# Mutating a minibinder against a bacterial DUF3224 domain-containing protein

Target, a bacterial DUF3224 domain-containing protein: MQRIIGEFTVELTPQQDEKAMGRMLLSKAYSGDLSGNSFGQMLSVRTDEPGSAGYVAMETVTGSLAGKNGTFSLQHSGIMSRGEQQLTIVVVPDSATGELTGLYGNMQIQNVDGKHFYDFEYAFAK

Starting binder, 67 residues: SLGIFDDLTQEEWMEVLEFLQKIKRAIDAKLKEAKKKGADPEIIKELEKERSEVMKLLGELEKFHPV

Predicted starting complex, target first:
């Protein structure tokens, strides 16, 4: 598997149409060896327990990965349990198009004072 | 442990997020215009400091929902 590190920016746009949970549109710009834009959505739940919450998200990236052009989708699943975070971000199987066909992998993200970094581990299936 | 936004309801969290993103966009627009005009470096420095503080607050909000 190959591994790349870079930065992204994100904006979230709250929607007022869900009463039981938070719903947001997300928009990202990726920089580095993964470069491009993504659009997607997030659903989230906060609880009455401080530091406990959950979210899921889907986003589709359009751009370039190490010089290969195409699209692919990422699925997020995250929980925070009394301050302890567990986060999984994976390439949706068979979601990739163009030169990215066969892409699979996982992503880690880090937020340092509002700056966002990705660590993307990936390969291509036959 | 408790951060400054840990007591917000879902609605309050969404409102604070929208507001901080709006402030960030306003600062970014002012920085872009100031740099284009060749403004006093001290003015640019103060705007960059304000931007950094807003980014830090956004980071605190995002601890619950990193995306």

The site is a surface of target strands and their adjoining loops. It mixes nonpolar side chains (L12, P14, M24, M42) and aromatic Y55 with polar ones (E11, R46, N111, H116). The binder meets it with two helices and a loop at each end.

Every structure and binding effect described here is computed, not measured. Each mutant is built on the best design so far, called the parent sequence, and mutations always refer to the binder.

## D7->G + L17->Y + A26->G

Binder L17, in the first helix, rests against target L12 and M24, while D7 and A26 have no lasting contact. This variant is predicted to enhance affinity and becomes the parent sequence.

Y17 still touches target L12 and also hydrogen-bonds to its backbone. Tyrosine plausibly suits a strand that offers both a greasy side chain and an available backbone group, though the two glycines may contribute.

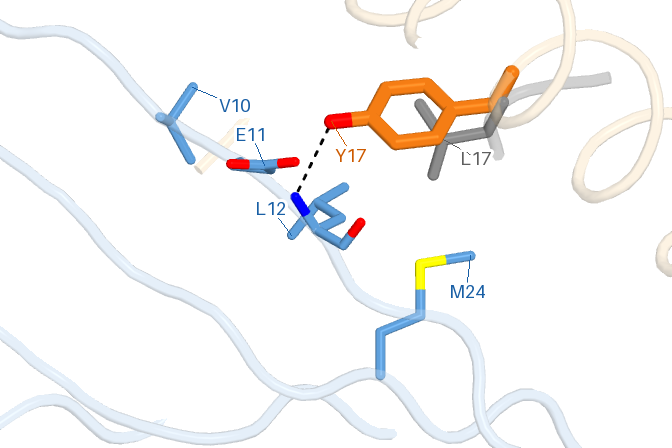
L17->Y beside target V10, E11, L12 and M24, with the old side chain gray, the new one orange and target residues blue. The close-ups each come from a single predicted structure, whose polar contacts are dashed; some don't hold up in repeat predictions, and the text doesn't count them.

## L8->F + M14->R + E62->D

Binder L8 grazes target R46, M14 lies against target P14, and E62 hydrogen-bonds to target H116. The modelled interaction suffers, so the parent sequence stays.

F8 still only grazes, and R14 adds contact with target Q16. D62 loses the hydrogen bond, perhaps because aspartate is one carbon too short, but its effect is not isolated.

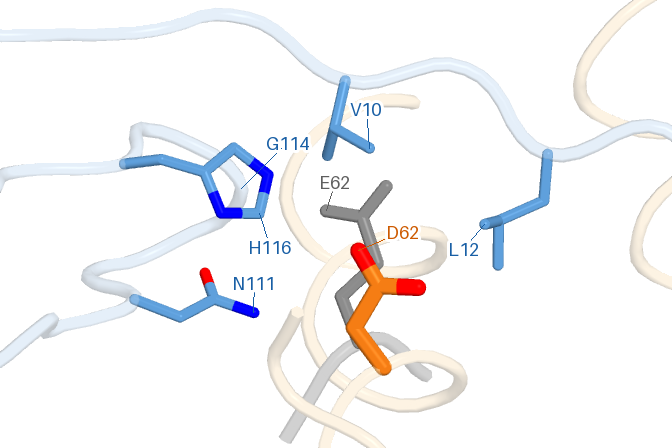
E62->D near target L12, N111 and H116.

## M14->N + Y17->S

On the first helix, M14 covers target P14 and Y17 bonds to the backbone of target L12. Predicted affinity worsens sharply, and the mutant is dropped.

N14 keeps its neighbor, but S17 has no stable contact. Serine retains a hydroxyl, yet probably cannot deliver it to the strand without tyrosine's ring.

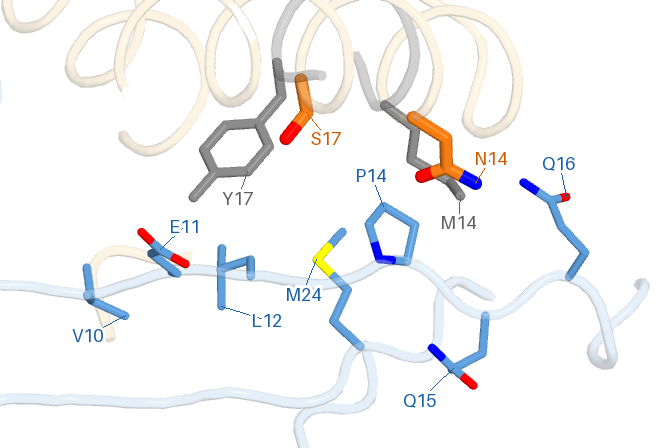
M14->N + Y17->S with target L12, P14, Q16 and M24.

## M14->E + F64->L

Binder M14 touches target P14, and F64, ending the second helix, sits against target R46, G51 and A53. Here is what this pair does in the prediction: it raises affinity. Both mutations enter the parent sequence.

E14 keeps the proline contact and adds a hydrogen bond to target Q16, while L64 touches the same residues as phenylalanine. The added bond is a plausible cause, although leucine may also fit better.

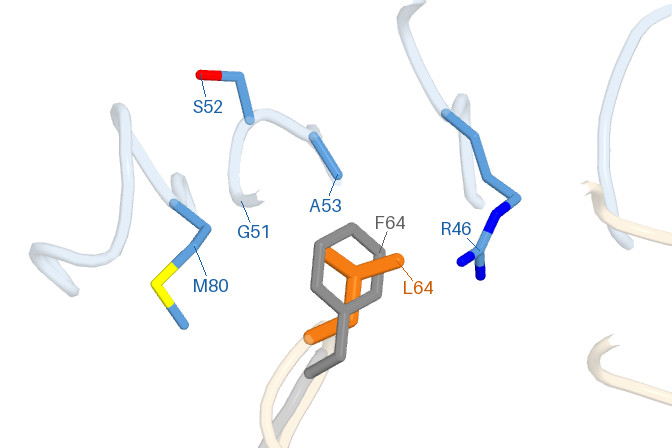
F64->L among target R46, G51, A53 and M80.

## Q10->K + P66->R

Binder Q10 leans on target R46. In the tail, P66 contacts target Y55 and Q85, with a backbone hydrogen bond to Y55. In this variant, the predicted interaction is greatly weakened, and neither mutation is kept.

No reliable bound arrangement emerges, so contacts cannot explain the result. Lysine might repel target R46, and losing proline might loosen the tail.

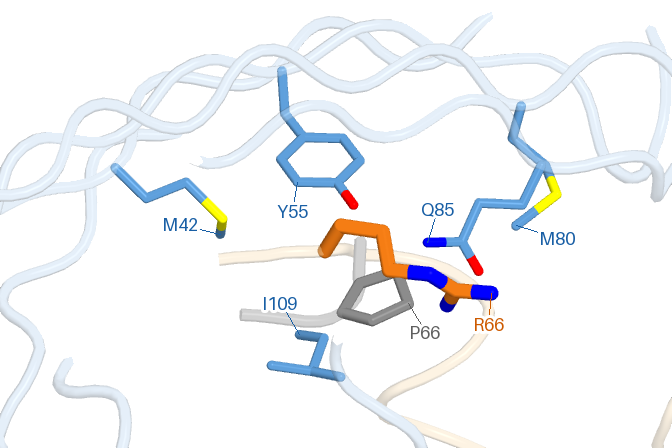
P66->R overlaid on the parent's pose, near target Y55, M80, Q85 and I109.

## E14->I + P66->Y

Binder E14 hydrogen-bonds to target Q16, and P66 nestles against target Y55 and Q85. The variant is predicted to lower affinity and is set aside.

I14 cannot make the side-chain hydrogen bond. Y66 keeps its backbone bond but trades packing against target Y55 for I109 and N111. Either loss could matter.

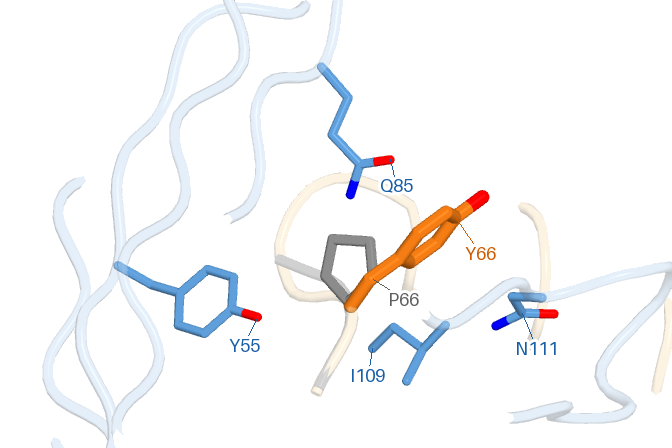
P66->Y with target Y55, Q85, I109 and N111.

## L8->P + E62->K

Binder L8 brushes target R46, while E62 now hydrogen-bonds to both target N111 and H116. The computed interaction suffers badly, leaving the parent sequence in place.

The mutant cannot be placed on the target with confidence. Reversing the charge at position 62 could disrupt its bonds, and proline could distort the opening loop, but both ideas are conjecture.

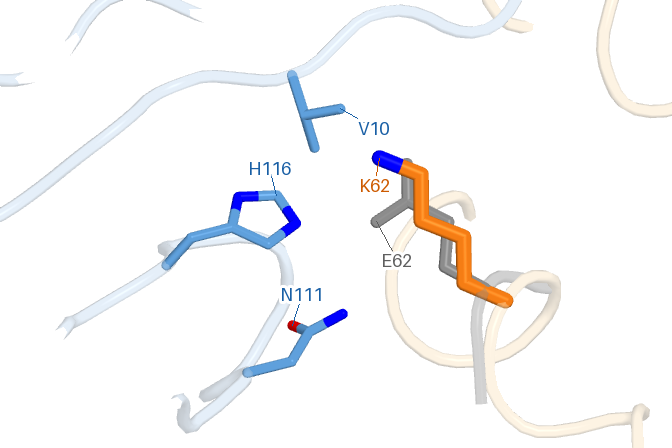
E62->K overlaid on the parent's pose, beside target V10, N111 and H116.

## L8->V + Y17->E

Binder L8 lightly touches target R46, and Y17 both packs against and bonds to target L12. Expected affinity is much worse, and the mutant is discarded.

E17 still touches target L12 but loses the hydrogen bond. The V8 backbone bonds to target R46, apparently without compensating. A charge may be a poor substitute for a ring beside leucine.

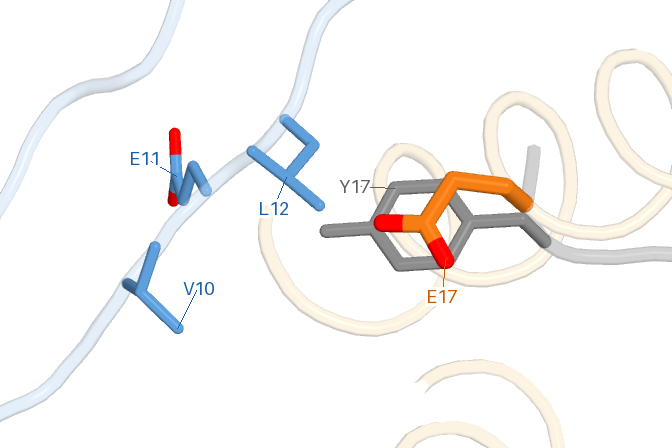
Y17->E next to target V10, E11 and L12.

## G26->A + H65->F

Binder G26 has no regular target partner, and H65, in the tail, lies on target M42 and Y55. The pair keeps predicted affinity about the same, so the parent sequence is retained.

A26 remains out of contact, while F65 extends across target S44, R46 and A53 as well. Binder L64 loses its contact with target R46, so gains and losses may cancel.

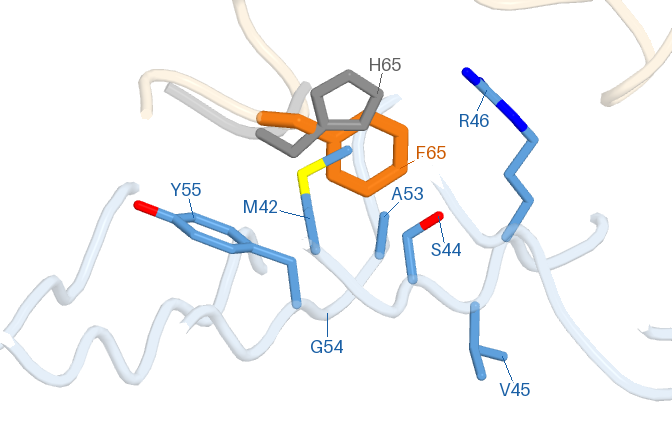
H65->F among target M42, S44, R46, A53 and Y55.

## Y17->I + G59->K

Binder Y17 holds the backbone of target L12, and G59, in the second helix, skims target N111 and G114. In this variant, the modelled interaction is weakened, and neither change carries forward.

K59 gains a hydrogen bond to the backbone of target N111, but I17 merely brushes target M24. Losing tyrosine's contacts probably outweighs the new bond.

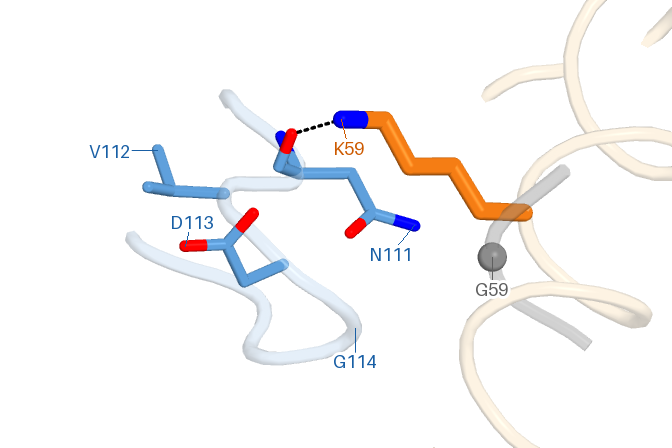
G59->K beside target N111, V112, D113 and G114.

## D6->T + W13->Y + Y17->F

Binder D6 touches target P50, W13 spans target M24 and R46, and Y17 bonds to target L12. The prediction classes this variant as affinity-lowering, and the parent sequence stands.

F17 keeps the packing but lacks the hydroxyl for the hydrogen bond. Y13 loses target M24, and T6 only skims target P50, so the hydroxyl is one of several possible explanations.

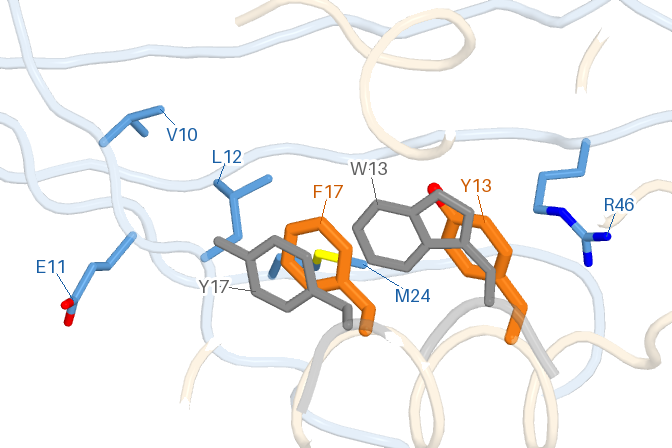
W13->Y + Y17->F with target L12, M24 and R46.

## K37->R + L64->D + H65->F

Binder K37 makes no persistent contact. L64 meets target R46, G51 and A53, and H65 meets target M42 and Y55. The predicted interaction is essentially unaffected, and the mutant is not adopted.

D64 exchanges its packing for a salt bridge with target R46, F65 covers target M24, M42, S44 and R46, and R37 stays unengaged. Broader contact at position 65 may offset the packing lost at 64.

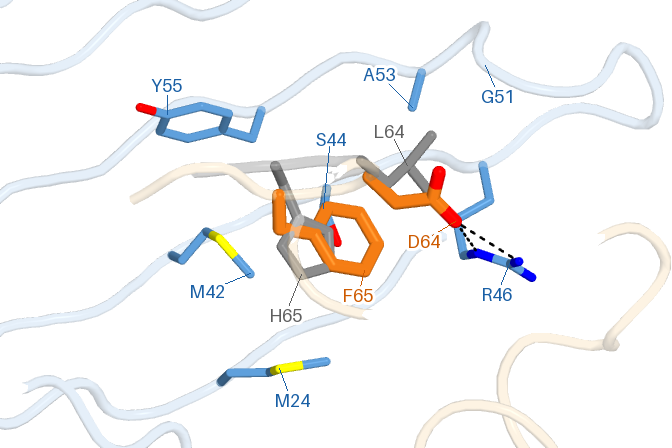
L64->D + H65->F near target M24, M42, S44 and R46.

## D6->G + E18->Q

Binder D6 rests on target P50, and E18 just reaches target P14. These mutations leave computed affinity roughly unchanged and are not kept.

G6 eases away from its proline while Q18 settles closer to its own, suggesting a small exchange of peripheral contacts.

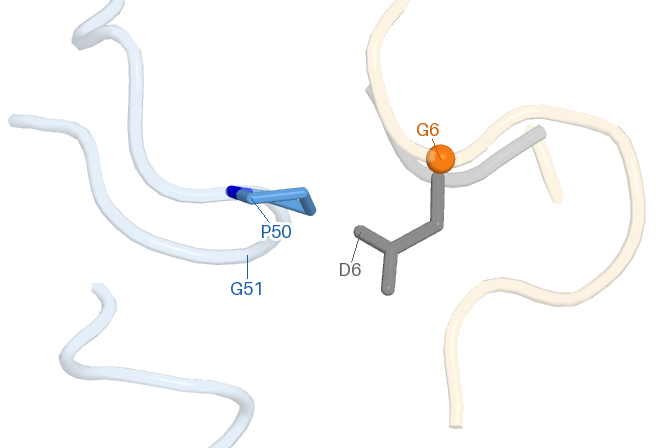
D6->G beside target P50 and G51.

## M55->Y + K63->V

On the second helix, M55 lies against target G114 and K63 grazes target M80. In this variant, the predicted interaction weakens, so the parent sequence remains.

The new residues make much the same contacts, which explains little. Binder P66 does lose its backbone bond to target Y55. Valine, a relatively poor helix former, may shift the neighboring tail.

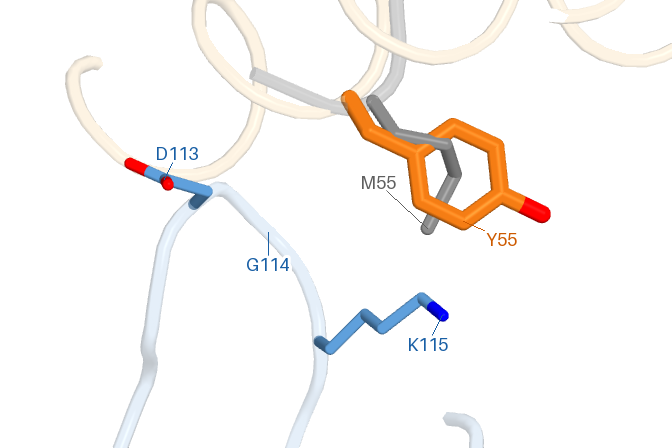
M55->Y with target D113, G114 and K115.

## K37->R + H65->F

Binder K37 has no stable target partner, and H65 sits on target M42 and Y55. This variant is predicted to enhance affinity and becomes the parent sequence.

F65 lies across target M42, S44 and R46, where a nonpolar ring plausibly suits methionine and arginine's carbon chain. R37 makes no lasting contact, yet F65 brings no gain when paired with G26->A, so neither mutation earns sole credit. The earlier mutant that also carries L64->D differs only there, which suggests aspartate cancels the benefit.

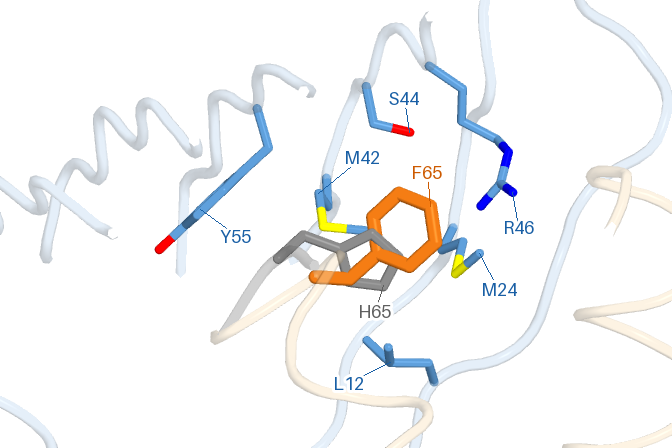
H65->F with target M24, M42, S44, R46 and Y55.

## R25->G + K63->T

Binder R25 forms a salt bridge with target E11, and the K63 backbone now bonds to target Q85. The modelled interaction suffers severely, and the mutant is rejected.

Both links disappear, as does the bond from binder P66 to target Y55. Glycine and threonine may also destabilize their helices.

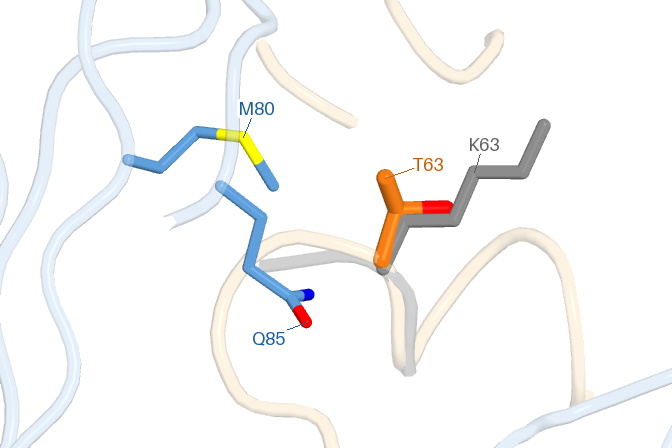
K63->T near target M80 and Q85.

## The resulting design

The best design overall is the K37->R + H65->F mutant: SLGIFDGLTQEEWEEVYEFLQKIKRGIDAKLKEAKKRGADPEIIKELEKERSEVMKLLGELEKLFPV

Relative to the start, it carries D7->G + M14->E + L17->Y + A26->G + K37->R + F64->L + H65->F. It is predicted to bind far better, and its interface is modelled with confidence.

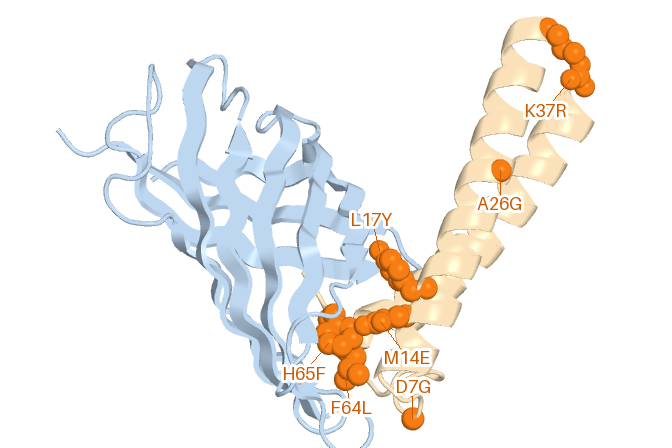
The whole final complex, with the target pale blue, the binder pale orange and side chains that differ from the start as orange spheres.

## What this target wants from a binder

Because the mutations come in groups, preferences at single positions are inferences. Along the first helix, the predictions favor tyrosine at 17 to pack against target L12 and reach its backbone, glutamate at 14 for target Q16, tryptophan at 13 for target M24, and arginine at 25 opposite target E11.

In the second helix and tail, they favor glutamate at 62, long enough to reach target N111 and H116. Nonpolar residues follow: leucine at 64 against target R46, G51 and A53, phenylalanine at 65 over target M42, S44 and R46 (in a binder that also has R37), and proline at 66 against target Y55.

The predictions disfavor mutants that replace binder Y17 or P66, shorten E62 or reverse its charge, remove R25, or put valine or threonine at 63. An added hydrogen bond or salt bridge does not ensure better predicted affinity when existing packing is lost along the way.